# Fitting a helical minibinder to a baseplate wedge protein

Target, a baseplate wedge protein or one domain of it: MDKGISSPFVRGAQGYFKVDVGADLIKSNIAQILGTIPGERVMLPEFGCKLRNLLFEPMDTATYYLAKTYIVDAIILWEKRIYLNDVELEKDEDKGIFLVSLSWIYNETGTEESSMFLVGNMGVKINE

Starting design, a 91-residue minibinder: MTKEEKLKEIFERRKKVKDRFEKYEKENPDNEESRKYSNKVLFLLKQLAEMLKKLYKEDKDEISDYDYKVLLDMFERAEYYLEKFIKSLKQ

In silico complex, binder last:
């Protein structure tokens, strides 16, 4: 009768792999959030971050703080396994990309992590 | 309103939000929903302070409409998430 789910660790091979690679999974999810513009996902149109909408704006004071606000809103909404400590943002005008530096605590372990993302018109790359 | 008057008004309103946030933060910070909203409030209050400081130091007599609009948007977001935070604390 029940052909579905057994124990969580058996059913969730990817689940226990998530535990084994937790911080890397978080970085990957953050990259997905930063790289998706809201509306791009048909079934979840609110998912993503408006940061890429600002790529072609001059980096004035308003744009800088608006970009940081977009980043904070998106990450806290869509990545609940962390506590976000700090967001730093720079724009590489020559390459037309944002350099996003995050400091966060992984809630499961309490460890402080840092990550950097390159956000451009073509997408997001984790900078390691 | 002058640049100075606009910035002073937002600074004073931000201080009220900050004081109110700190009052409630002491009461019951310990659940996932309240931590999420407090995290957003803390960042927005920090960003508001930094933007106000930067705009005040600029050697310009006027604040652009765009700068002022973004400043107000950040403030309104801080108020919104403060109310969410307070609601998340009530049992």
């Amino acid at each position: 009768m029940d052909k579905g789910i057994s124990s969580p660790f058996v059913r969730g091979a990817q689940g226990y792999f998530k535990v084994d690679v937790g911080a890397d999974l978080i970085k990957s999810n953050i990259a997905q959030i930063l790289g998706t513009i809201p509306g791009e996902r048909v079934m979840l149109p609110e998912f993503g971050c408006k940061l890429r909408n600002l790529l072609f704006e001059p980096m004035d004071t308003a744009t800088y703080y608006l970009a940081k606000t977009y980043i904070v809103d998106a990450i806290i909404l869509w990545e609940k396994r962390i506590y976000l400590n700090d967001v730093e943002l720079e724009k590489d005008e020559d390459k037309g990309i944002f350099l996003v530096s995050l400091s966060w605590i992984y809630n499961e372990t309490g460890t402080e992590e840092s990550s950097m993302f390159l956000v451009g018109n073509m997408g997001v790359k984790i900078n390691e | 309103m002058t640049k100075e008057e606009k910035l002073k008004e937002i600074f004073e309103r931000r201080k009220k939000v900050k004081d109110r946030f700190e009052k409630y933060e002491k009461e019951n910070p310990d659940n996932e929903e309240s931590r999420k909203y407090s995290n957003k409030v803390l960042f927005l209050l920090k960003q508001l302070a930094e933007m106000l400081k930067k705009l005040y130091k600029e050697d310009k007599d006027e604040i652009s409409d765009y700068d002022y609009k973004v400043l107000l948007d950040m403030f309104e977001r801080a108020e919104y998430y403060l109310e969410k935070f307070i609601k998340s604390l009530k049992q």

The site is a helical face of the target running from Thr61 to Leu77, bordered by a strand (Ile82 to Val87) and by loops carrying Glu57, Asp60 and Lys80. The binder lays its second and third helices against it, and every substitution is in the binder. All structures and binding outcomes here are computational estimates, and none has been measured.

## Target Tyr65 and the Asp60 loop

Binder Glu50 rests on target Tyr65 and forms a salt bridge with Lys68. What is the call on E50F: keep, cut or indifferent?

Cut, as predicted binding worsens sharply. No reliable pose emerges, so contacts offer no explanation, though a bulky ring may fit poorly in this partly polar spot.

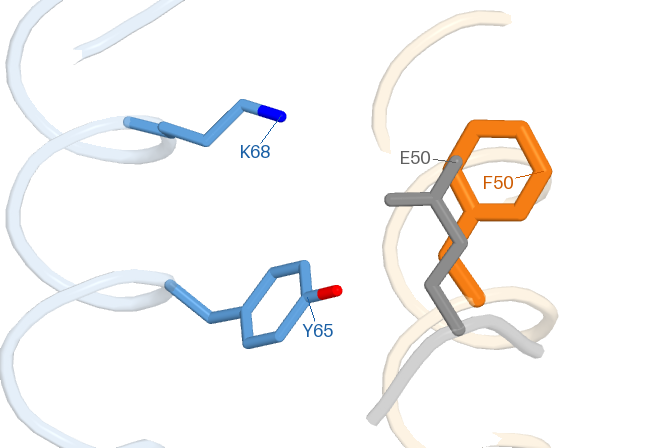
E50F beside Tyr65 and Lys68, with the old side chain in gray, the new one in orange and target residues in blue. In every panel, a dashed line is a polar contact in that particular model; a bond that most other predictions lack is treated as absent in the text.

Binder Tyr66 packs against target Ala62. Is Y66R an improvement or a regression?

A predicted improvement, and it is carried forward. Arginine keeps that contact and adds a salt bridge to target Asp60 and a hydrogen bond to Thr63, although binder Glu58 loses its bond to Thr61. A positive charge plausibly suits this acidic edge.

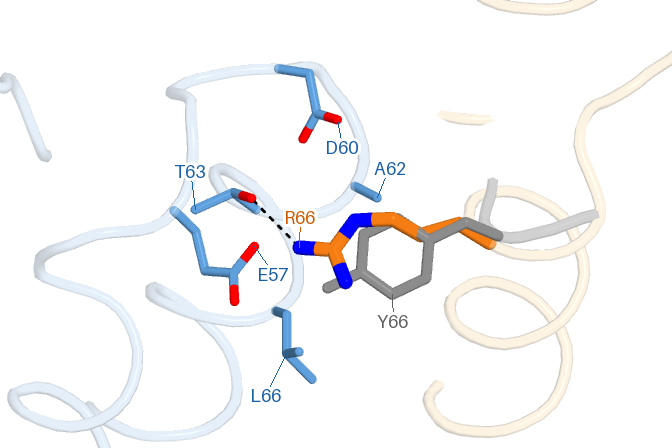
Y66R with target Glu57, Asp60, Ala62 and Thr63.

## The patch around target Ile76

Binder Asn39 touches target Ile76 and Tyr83 and hydrogen-bonds to the Leu84 backbone. Could N39Q weaken the interaction?

Unlikely; it is expected to strengthen it, and it stays. The longer glutamine has the same partners, and binder Lys54 loses a hydrogen bond to target Thr61, so the contacts leave the gain unexplained.

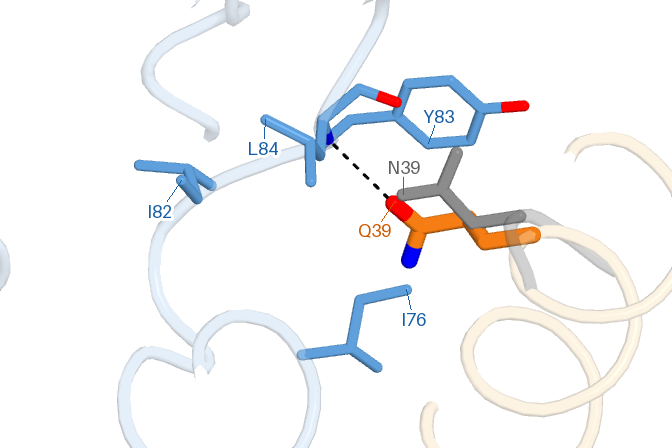
N39Q with target Ile76, Tyr83 and Leu84.

Binder Lys36 and Lys40 both lie on target Ile76, the former near the like charge of Lys80, while binder Ser38 makes no steady contact. Is binding diminished with K36M, S38A and K40L?

No, it is enhanced in the model, and all three are kept. Met36 covers target Ile76, Leu77 and Lys80, and Leu40 meets Val72, Asp73 and Ile76. Binder Ala38 stays clear, while Tyr81 gains a hydrogen bond to target Asp73. Covering a hydrophobic patch and removing repulsion probably help, but no one substitution can be credited.

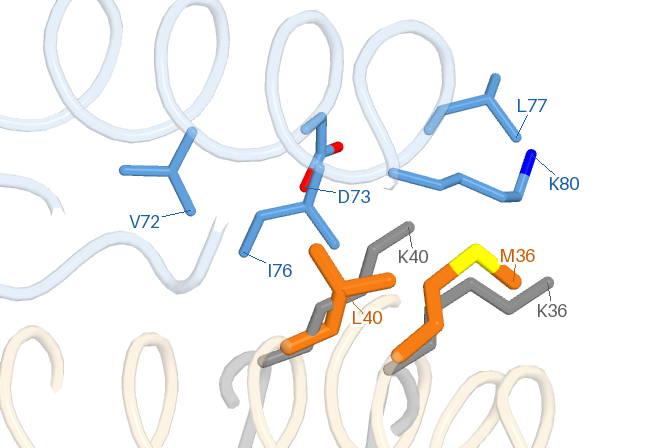
K40L and K36M with target Val72, Asp73, Ile76, Leu77 and Lys80.

## From target Thr61 to Lys68

Binder Glu50 now only packs against target Tyr65, Glu58 grazes Thr61, and Val70 sits on Ala62 and Leu66. Does a variant with E50L, E58Y and V70L outperform the best design so far?

No, it is predicted to underperform badly and is dropped. Leu50 stays on target Tyr65, Leu70 adds Tyr65 to its partners, and Tyr58 finds no steady contact. Binder Leu40 and Met74 lose some packing, and Arg66 loses a salt bridge it had formed with target Glu57. Crowding around Tyr65 is one possible cause.

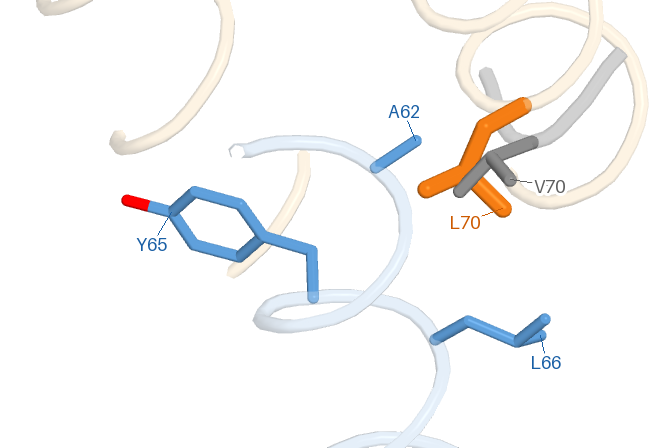
V70L with target Ala62, Tyr65 and Leu66.

Binder Gln47 and Glu50 lean on target Tyr65, and binder Asp67 hydrogen-bonds to the Ala62 backbone. Keep, cut or indifferent on Q47L, E50N and D67S?

Keep, because computed binding improves. Leu47 packs against target Tyr65 and Lys68, Asn50 stays on Tyr65, and Ser67 only brushes Ala62. Binder Lys46 gains a hydrogen bond to the target Asn85 backbone, Met74 shifts from Tyr65 to Thr69, and Arg66 lets go of Glu57. Leucine may suit the ring and the lysine's carbon chain, though its share is not isolated.

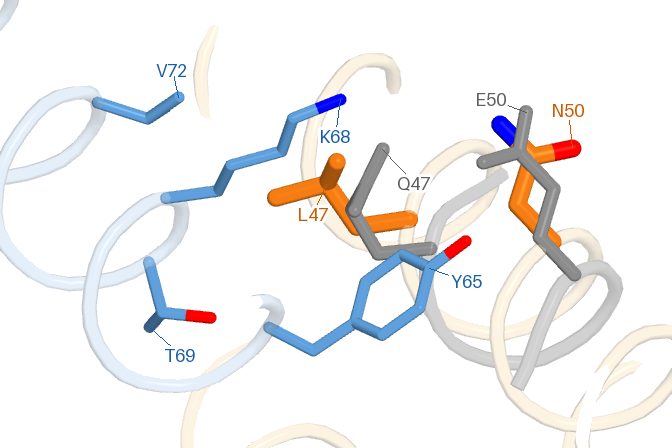
Q47L and E50N with target Tyr65, Lys68, Thr69 and Val72.

## Target Asp73, Lys80 and the strand

Binder Met36 covers target Ile76, Leu77 and Lys80, Phe43 spans Val72 and Leu84 through Val87, and Tyr81 bonds to Asp73. Do M36Y, F43I and Y81K bring improvement or regression?

A large predicted regression, so they are discarded. The model cannot place this variant with confidence. Three contact points change at once, and any of them could be responsible.

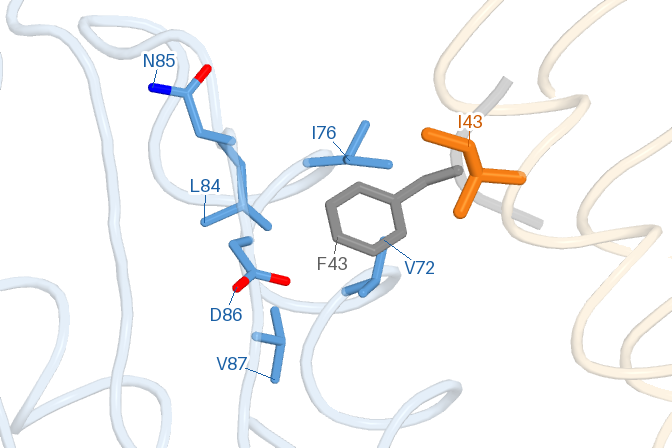
F43I with target Val72, Ile76 and Leu84 through Val87.

Binder Glu32 touches target Lys80, and Leu40 now sits on Val72, Ile76 and Leu77. Binder Arg77 packs against Thr69 and pairs its charge with Asp73. Could E32K, L40Y and R77H weaken the interaction?

Yes, they likely weaken it greatly, and none is kept. Lys32 loses contact, and His77 makes just a hydrogen bond to target Asp73. Tyr40 bonds to the Asp73 backbone and retains Ile76, but leaves Val72 and Leu77. Binder Met36 comes off Ile76 and Leu77, and Tyr81 loses its hydrogen bond. The disrupted packing may outweigh a new salt bridge from binder Lys46 to target Asp86.

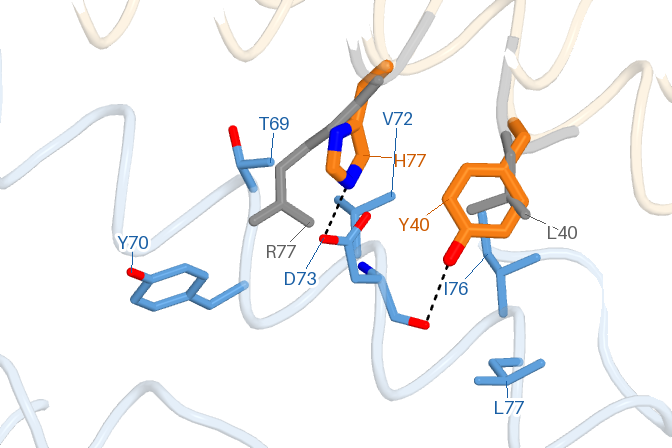
L40Y and R77H with target Thr69, Val72, Asp73, Ile76 and Leu77.

With binder Glu32 resting against target Lys80, is binding diminished by E32Q alone?

No, modelled binding is about level, so the best design so far stands. Glutamine makes the same contact, suggesting that the negative charge matters little.

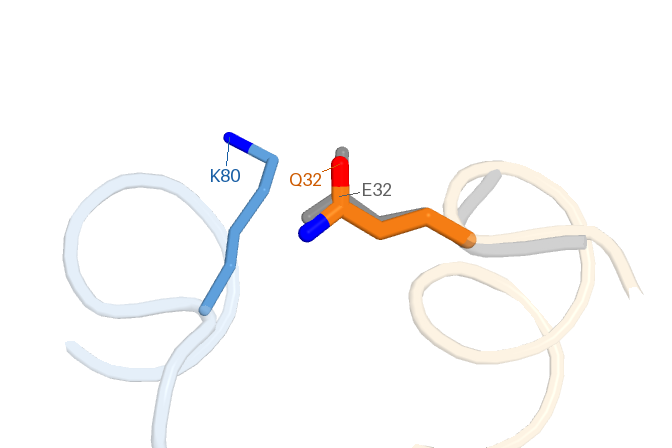
E32Q beside target Lys80.

## The Thr61 end and the strand

Binder Lys54 hardly reaches target Thr61. Is it fair to say that K54Y outperforms the best design so far?

No, it is predicted to be on par and is not adopted. Tyrosine packs against Thr61, and binder Phe43 and Val70 gain contacts. However, binder Leu47 leaves target Tyr65, while Leu55 and Glu58 lose their holds on Thr61. The changes may simply cancel.

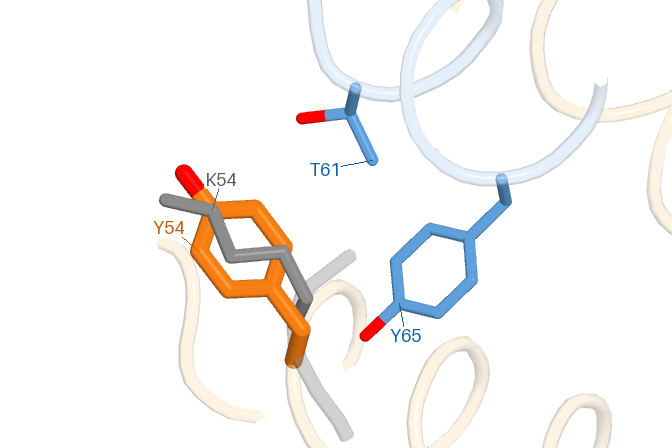
K54Y with target Thr61 and Tyr65.

Binder Ala38 and Leu42 have no steady partners, while Arg66 engages target Asp60, Ala62 and Thr63. What is the call on A38S, L42K and R66Y?

Indifferent; predicted binding is flat, and they are left out. Ser38 stays clear and Lys42 skims target Tyr83. Tyr66 loses the salt bridge but holds Ala62 and the hydrogen bond to Thr63. That bond, which the starting tyrosine lacked, may explain why reverting is tolerated, or the other substitutions may compensate.

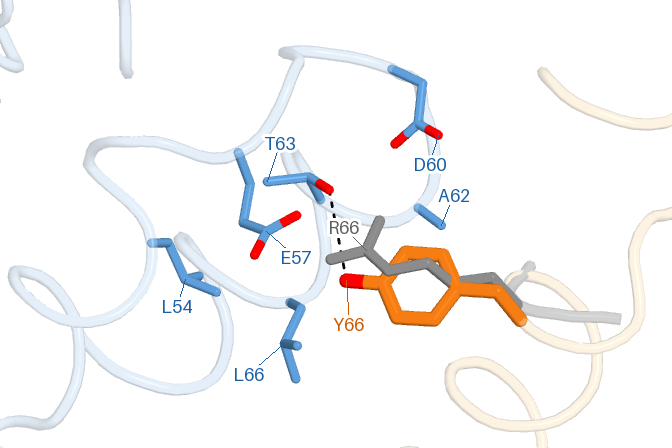
R66Y with target Asp60, Ala62 and Thr63.

Binder Phe43 bridges target Val72 and the strand from Leu84 to Val87. Is F43M an improvement or a regression?

Neither; it performs on par in the model, and phenylalanine stays. Methionine leaves the strand and packs against target Val72 and Ile76, while binder Lys46 gains a salt bridge to Asp86. The ring appears replaceable when other contacts take over.

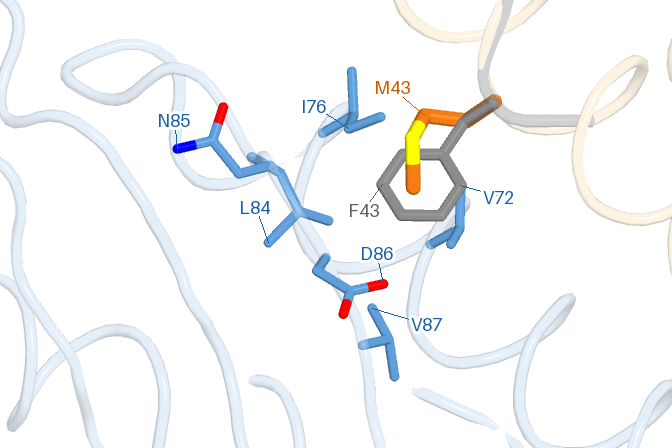
F43M with target Val72, Ile76 and Leu84 through Val87.

Binder Glu32 touches target Lys80, Arg66 holds Asp60, Ala62 and Thr63, and Val70 meets Ala62 and Leu66. Could E32I, R66L and V70A weaken the interaction?

Yes, they are expected to weaken it and are set aside. Ile32 and Ala70 keep the same partners, but the binder's new Leu66 retains only Ala62. Losing both polar links is a plausible cause, although the smaller Ala70 may also pack less well.

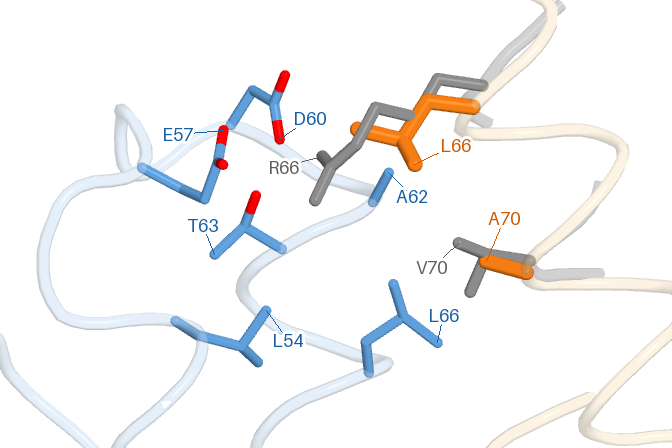
R66L and V70A with target Asp60, Ala62, Thr63 and Leu66.

## Along the target's helical face

Binder Leu40 nestles among target Val72, Ile76 and Leu77. Is binding diminished in the L40E variant?

Yes, predicted binding falls steeply, so leucine stays. No dependable pose is found. Glutamate would probably put a negative charge on a hydrophobic patch, next to the like charge of target Asp73.

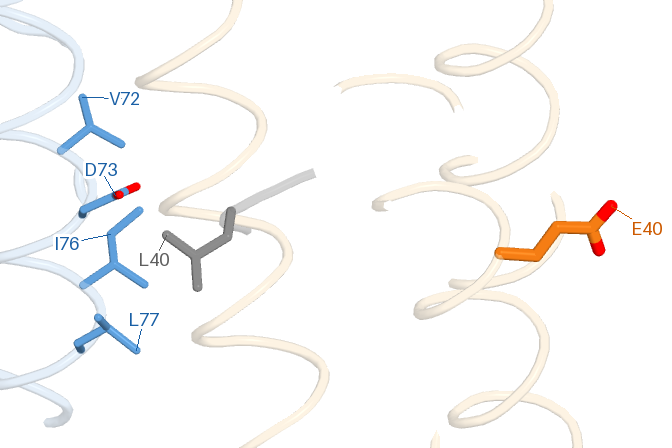
L40E, laid onto the earlier design's pose, with target Val72, Asp73, Ile76 and Leu77.

Binder Phe43 spans target Val72 and the strand, Glu58 hydrogen-bonds to Thr61, and Met74 touches Thr69. Do F43K, E58K and M74I together outperform the best design so far?

No, computed binding is comparable, and they are not retained. Lys58 and Ile74 preserve the old contacts. Lys43 packs against target Val72 and Asn85 and bonds to the Leu84 backbone, while binder Lys46 loses its backbone bond. A long, flexible chain may partly stand in for the ring.

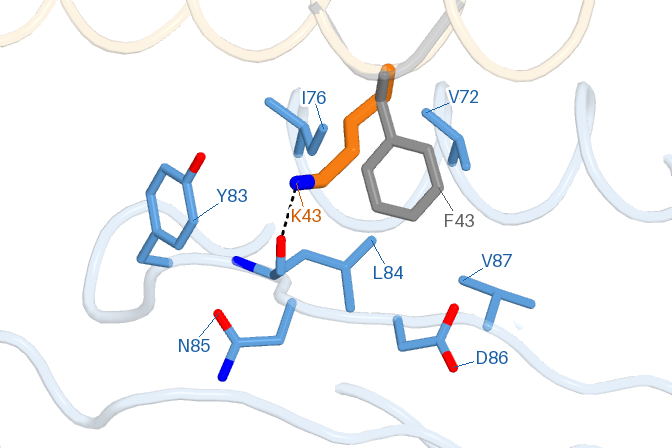
F43K with target Val72, Leu84 and Asn85.

Binder Met51 lies on target Thr61 and Tyr65. Keep, cut or indifferent on M51Y?

Indifferent, since predicted binding barely moves, and methionine remains. Tyrosine has the same partners. Binder Met74 and Arg77 gain packing, while Leu47, Leu55 and Glu58 each lose a contact, so the ring seems only to redistribute the interface.

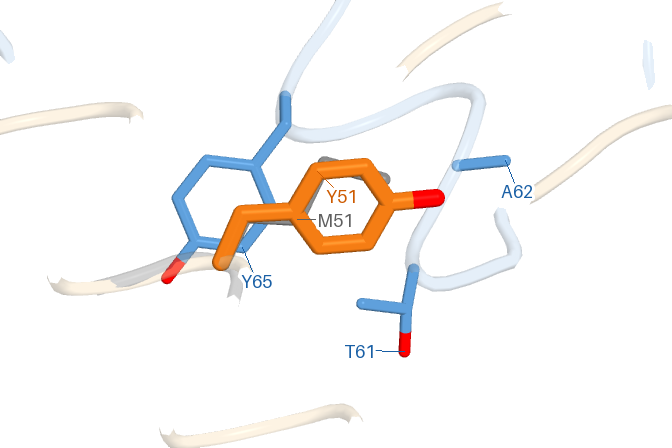
M51Y with target Thr61, Ala62 and Tyr65.

## What the target wants from a binder

The best design overall carries K36M, S38A, N39Q, K40L, Q47L, E50N, Y66R and D67S. It has a confidently modelled interface and is predicted to bind far better than the start.

Its sequence: MTKEEKLKEIFERRKKVKDRFEKYEKENPDNEESRMYAQLVLFLLKLLANMLKKLYKEDKDEISDRSYKVLLDMFERAEYYLEKFIKSLKQ

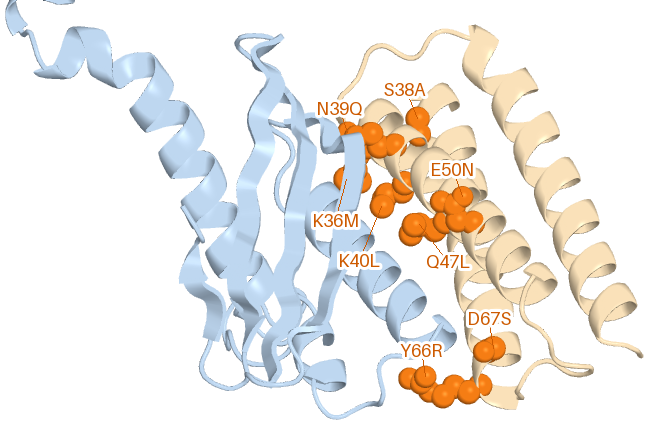
The final complex, with the target in pale blue, the binder in pale orange and side chains that differ from the start as orange spheres.

The predictions favor nonpolar side chains over target Val72, Ile76 and Leu77, supplied by binder Met36 and Leu40, with Gln39 bonding to the strand's backbone. Binder position 43 accepts phenylalanine or methionine, and lysine in one combination, all of which reach target Val72. At target Tyr65, they favor binder Leu47 beside a small polar Asn50, a pair tested only along with Ser67.

Polar contacts border this packing. Binder position 66 does well with arginine, or at least a side chain that bonds to target Thr63, and binder Arg77 and Tyr81 hold target Asp73. Binder positions 32, 51 and 54 tolerate the single substitutions tried without a predicted gain.

The clearest things to avoid are glutamate at binder position 40 and phenylalanine at 50. Tyrosine at 36 or 40, isoleucine at 43 and leucine at 50 or 66 also warrant caution, although each lowered predicted binding only in combination with other substitutions.